User: A histidine stands on a helix at this site, near an arginine and an exposed hydrophobic patch. The target is a DUF2249 domain-containing protein from Pseudomonadota, and the binder is a 70-residue minibinder.

Target: MNNSHPHILLDVRGLEAPEPLERVLDALAVLPLGQRLCMLIDREPHPLYGILDNNHFQYQVATLPDHRYQILIWHKD

Starting binder: MNESKKELKKAIIKALKAIKRVILKKMYEIDDELYENEDLDEDEREELKELYEIFLKMVNALFEIIKELS

Backbone model:
């Protein structure tokens, strides 16, 4: 049995652009090293990926049922 | 740092975030156009991609500056 680090959950479903990206970027600006952000969104946020790559984040994208995307984000180092 | 410098710093961050929000909205609009407009020709697609890349550079710079000021 193994508990992972708690995820900070950010549910931005139902919000109009650009609010989802604005909120996730605000959260990432203060995300501690070793902690993970879990973003839940109802549309794939293509603009986010270039920002994550440039700012040295790693991420995993999961396509879930019911038009949901779950994006897990953490500092690369 | 005195209170005047702290208040100026907060005001600058607020202004930079407002600019970032506008640019993010433009990036979403371009992304929607590229995905949904089947009538775009190759030259129009390239123009939108070039504009998108400029906005991406701007957002990346703003994100970094806001982090340094925070």
């Amino acid at each position: 049995m193994n508990n992972s680090h708690p995820h900070i959950l950010l549910d931005v479903r139902g919000l109009e652009a650009p609010e989802p990206l604005e909120r996730v970027l605000d959260a990432l600006a203060v995300l501690p090293l070793g902690q993970r952000l879990c973003m839940l969104i109802d549309r794939e946020p293509h603009p986010l990926y270039g920002i994550l790559d440039n700012n040295h984040f790693q991420y995993q994208v999961a396509t879930l049922p019911d038009h949901r995307y779950q994006i897990l984000i953490w500092h690369k180092d | 740092m005195n209170e005047s410098k702290k208040e100026l710093k907060k005001a600058i961050i607020k202004a930079l975030k407002a600019i970032k929000r506008v640019i993010l909205k433009k990036m979403y609009e371009i992304d929607d156009e590229l995905y949904e407009n089947e009538d775009l020709d190759e030259d129009e697609r390239e123009e939108l991609k070039e504009l998108y890349e400029i906005f991406l550079k701007m957002v990346n710079a703003l994100f970094e500056i806001i982090k340094e000021l925070s």

How should I read the outcomes?

Advisor: Structures and binding outcomes alike are computed predictions, not measurements. Each candidate mutates the running best binder and is compared with it.

User: Binder D32 forms a salt bridge with target R43. What's D to N at position 32 likely to do to binding?

Advisor: Likely nothing. N32 has no steady target contact, so the bridge seems dispensable. D32 stays.

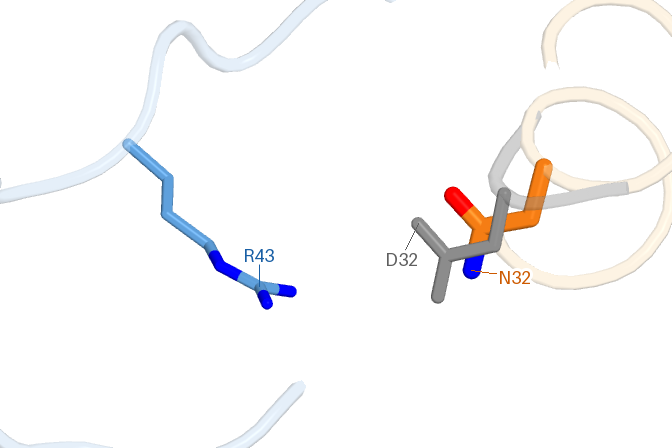
D to N at position 32 near R43, with the old side chain gray, the new one orange and target residues blue. Throughout, dashed lines are the polar contacts of just the one model drawn; the text follows the consensus of the predictions, so the two can differ.

User: Binder F63 rests against target L25, L28, A29, N55 and F57. What consequence does F to H at position 63 have?

Advisor: Predicted binding weakens. H63 reaches only L25 and A29, and the smaller, polar ring probably covers this largely hydrophobic patch less well. F63 stays.

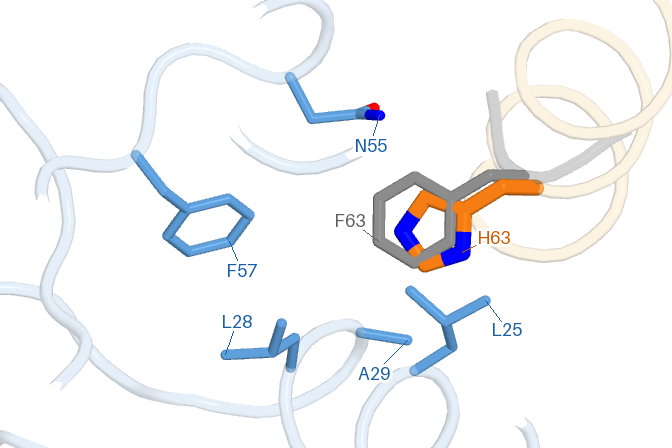
F to H at position 63, with target L25, L28, A29, N55 and F57.

User: Binder D31 touches target H46 and P47, hydrogen bonding to the histidine. Is binding better with D to A at position 31?

Advisor: No, it's predicted to be worse. Alanine makes no steady contact, and the lost hydrogen bond to H46 may be the cost.

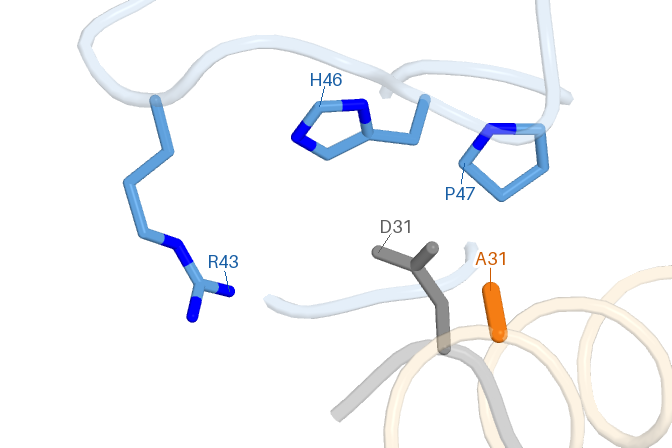
D to A at position 31, with target R43, H46 and P47.

User: Binder L56 lies against target G50 and I51. What happens to binding with L to Y at position 56?

Advisor: It likely goes down. Y56 keeps both contacts and hydrogen bonds to the G50 backbone, but binder D31 and Y35 lose hold of target H46. The bulkier ring may shift the binder.

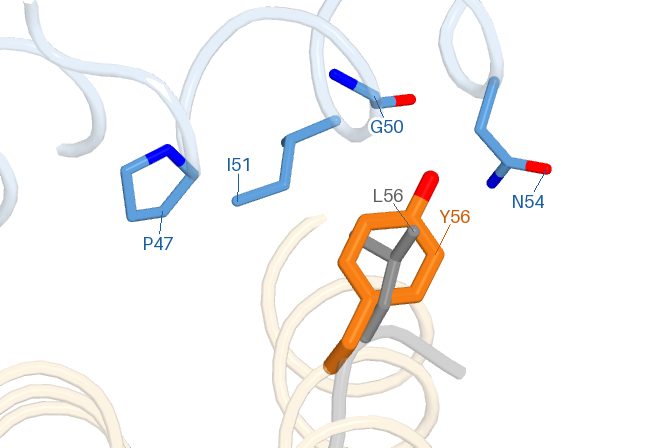
L to Y at position 56, with target P47, G50, I51 and N54.

User: Binder L24 nestles against target L21, E22 and L25. Rate L to V at position 24.

Advisor: Harmful, most likely. V24 touches target P18 and L21 but loses E22 and L25, presumably because it is too short.

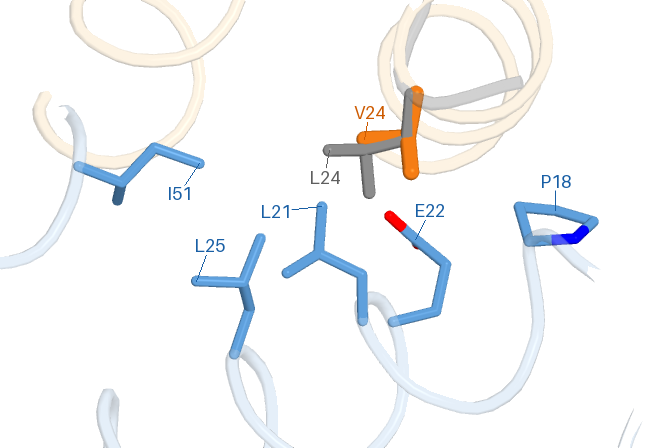
L to V at position 24, with target P18, L21, E22, L25 and I51.

User: What's L to Y at position 24 likely to do, given the same leucine contacts?

Advisor: Likely diminish binding greatly. No reliable bound arrangement emerges, which suggests that tyrosine is too bulky for this space. L24 stays.

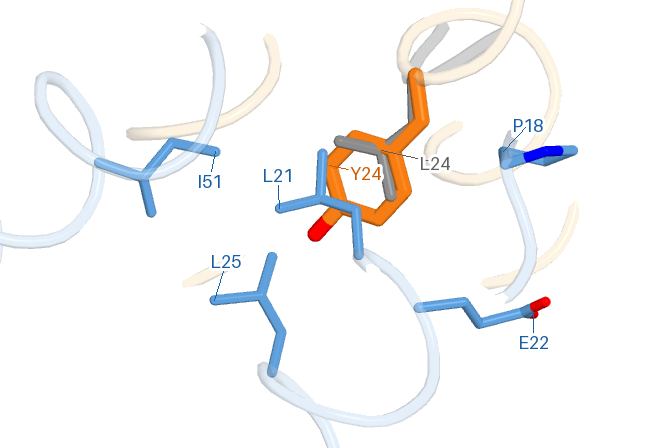
L to Y at position 24, with target P18, L21, E22, L25 and I51.

User: Binder M27 leans on target P47. What consequence does M to K at position 27 have?

Advisor: Predicted binding becomes far weaker, and the binder can't be placed with confidence. Burying a charge against the nonpolar proline is a plausible cause.

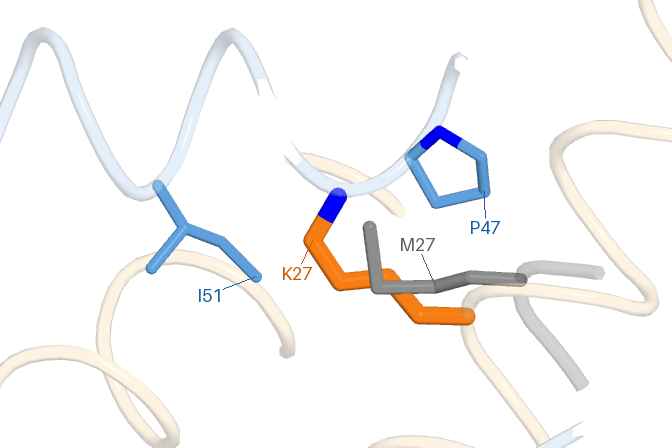
M to K at position 27, with target P47 and I51.

User: Binder Y35 sits against target H46. Is binding better with Y to R at position 35?

Advisor: Yes, it's predicted to be better, and this becomes the running best. R35 keeps the contact and adds a hydrogen bond to H46, while binder D31 loses its own. The long, flexible arginine may be the better-placed partner.

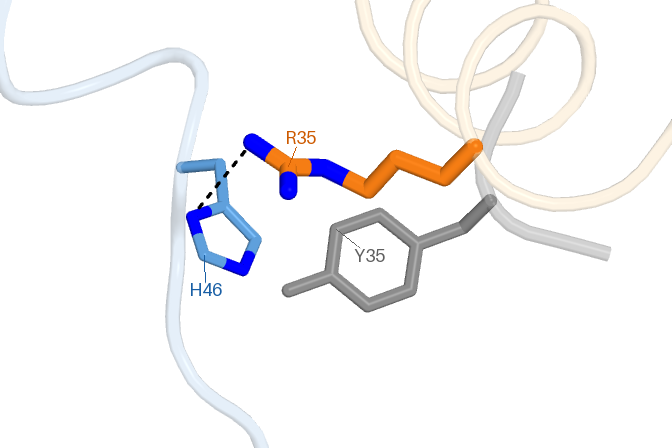
Y to R at position 35, with target H46.

User: Binder K20 forms a salt bridge with target D26. What happens with K to R at position 20?

Advisor: Binding likely goes up a great deal, and R20 joins R35 in the running best. The bridge partner is still D26, so the contacts alone don't explain the gain. Arginine's broad guanidinium group may pair better with the carboxylate.

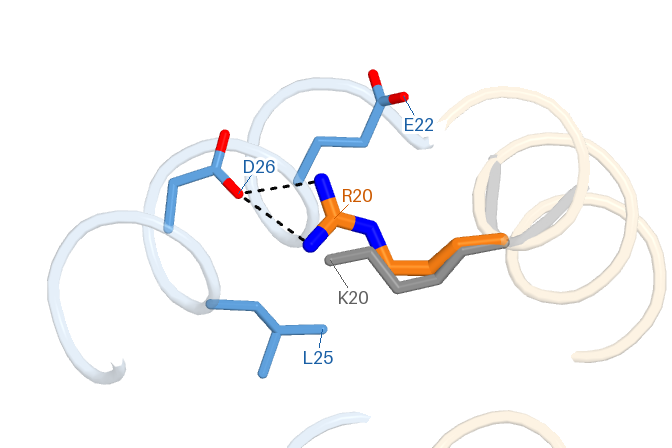
K to R at position 20, with target E22, L25 and D26.

User: Binder F63 still covers the patch around target L25 and F57. Rate F to H at position 63 in this background.

Advisor: Neutral, most likely. H63 again reaches only L25 and A29, so the contacts don't explain the milder outcome. Perhaps the new arginines make the loss tolerable. F63 stays.

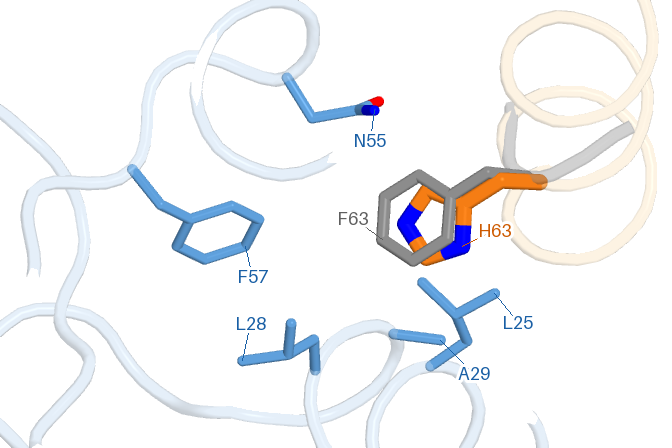
F to H at position 63, with target L25, L28, A29, N55 and F57.

User: Binder R20 pairs with target D26. What's R to M at position 20 likely to do?

Advisor: Likely diminish binding. M20 touches target L25, and binder K67 gains a hydrogen bond to target N55, but these apparently don't replace the salt bridge. R20 stays.

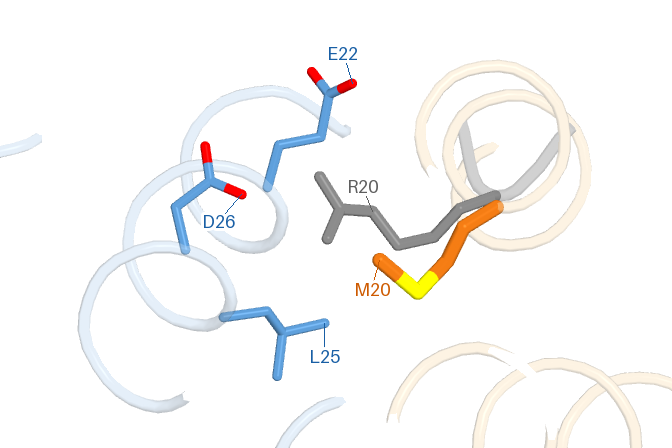
R to M at position 20, with target E22, L25 and D26.

User: Binder R21 touches target P18 and E22, forming a salt bridge with the latter. What consequence does R to F at position 21 have?

Advisor: Essentially none is predicted. F21 touches both residues, and binder R20 picks up a bridge to E22, which may compensate. R21 stays.

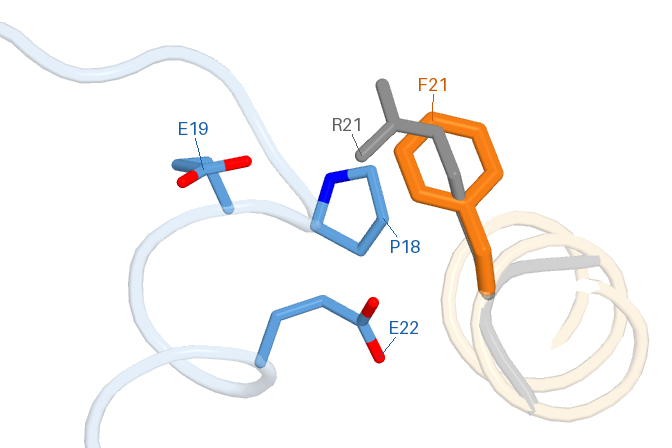
R to F at position 21, with target P18, E19 and E22.

User: Binder E64 only grazes target N55. Is binding better with E to S at position 64?

Advisor: No, it's expected to be about the same. Serine also just brushes N55, so little seems gained or lost. E64 stays.

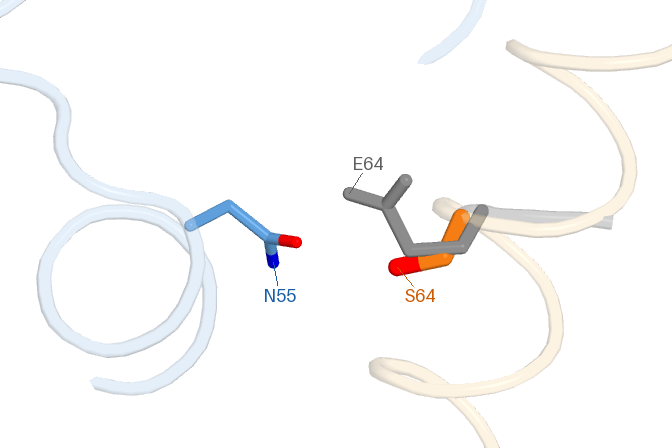
E to S at position 64, with target N55.

User: Binder Y52 hardly reaches target P47. What happens with Y to F at position 52?

Advisor: Binding likely stays put. F52 settles against P47, but that contact seems to add little, and Y52 stays.

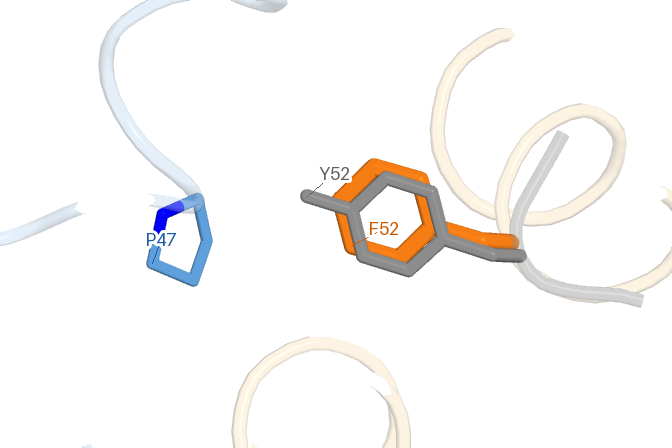
Y to F at position 52, with target P47.

User: Binder L24 now touches target P18 as well as L21, E22 and L25. Rate L to F at position 24.

Advisor: Very harmful, most likely. F24 keeps those neighbors, while binder D32 loses its seemingly dispensable bridge to target R43, so the contacts explain little. With valine and tyrosine also faring worse, the space appears to suit leucine's size and shape.

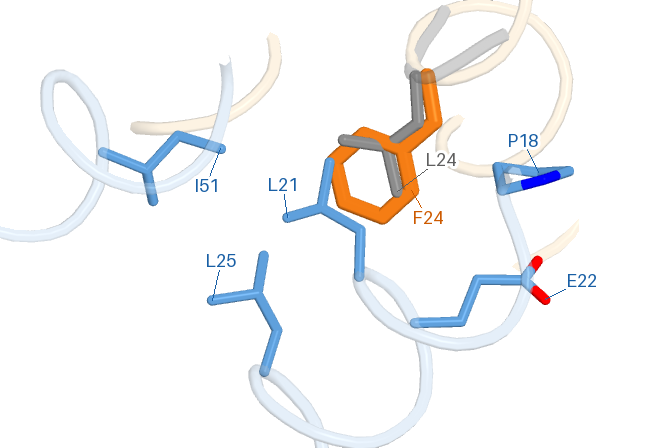
L to F at position 24, with target P18, L21, E22, L25 and I51.

User: Binder N60 touches target N54 and hydrogen bonds to N55. What's N to S at position 60 likely to do?

Advisor: Likely enhance binding, and it enters the running best. S60 touches and hydrogen bonds to N54, with a backbone hydrogen bond to N55. Binder E64 now hydrogen bonds to N55 too. The smaller side chain may leave room for this network.

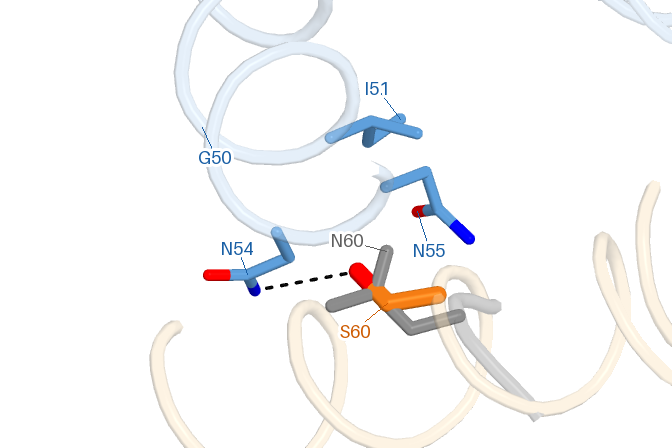
N to S at position 60, with target G50, I51, N54 and N55.

User: Binder K25 rests on target P18. What consequence does K to R at position 25 have?

Advisor: None to speak of is predicted. R25 also rests on P18, where either long side chain probably serves. K25 stays.

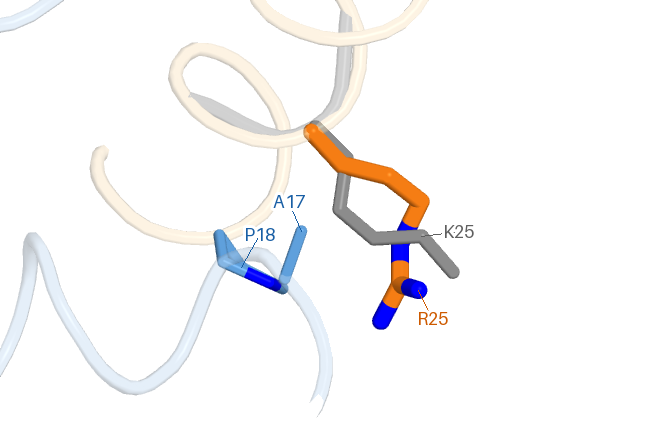
K to R at position 25, with target A17 and P18.

User: Binder D31 now only skims target H46 and P47. Is binding better with D to G at position 31?

Advisor: No, it's predicted to be about the same. G31 makes no steady contact, and binder L24 loses touch with target L25. Unlike when alanine was tried, R35 supplies the hydrogen bond to H46, which probably makes the aspartate expendable. D31 stays.

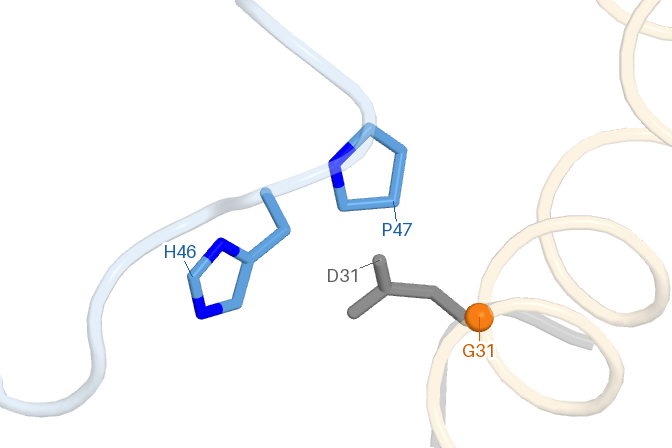
D to G at position 31, with target H46 and P47.

User: Which design comes out best overall?

Advisor: The one with Y to R at position 35, K to R at position 20 and N to S at position 60. It is predicted to bind far better than the start, with a confidently modelled interface.

Final binder: MNESKKELKKAIIKALKAIRRVILKKMYEIDDELRENEDLDEDEREELKELYEIFLKMVSALFEIIKELS

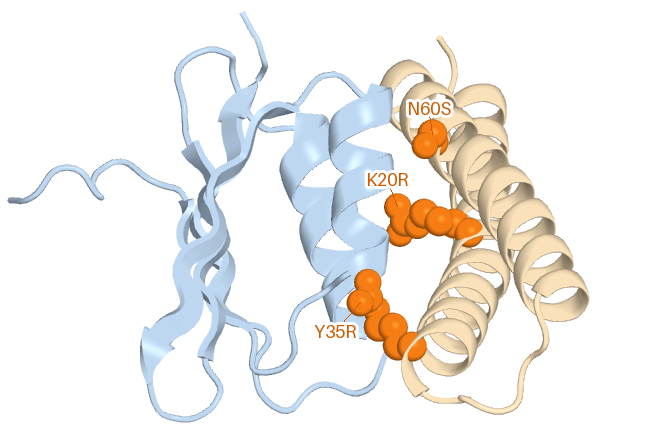
The final complex, with the target pale blue, the binder pale orange and side chains that differ from the start as orange spheres.

User: So what does this target want from a binder?

Advisor: The predictions favor a closely fitted hydrophobic center with well-placed polar partners. In the center, that means binder L24 against target L21 and L25, M27 on target P47, and L56 on target G50 and I51. Binder F63 covers the patch around target F57, though its advantage over histidine depends on the background. Binder Y28 and V59 also line the interface but are untested.

Around that center, the predictions favor arginine at 20 for target D26, arginine at 35 to hydrogen bond with target H46, and a small serine at 60 beside target N54 and N55. Binder positions 21, 25, 32, 52 and 64 tolerate the mutations tried, as does 31 once R35 is present.

They argue against valine or aromatic rings at 24, lysine at 27, tyrosine at 56, losing the positive charge at 20, and leaving target H46 without a hydrogen bond partner.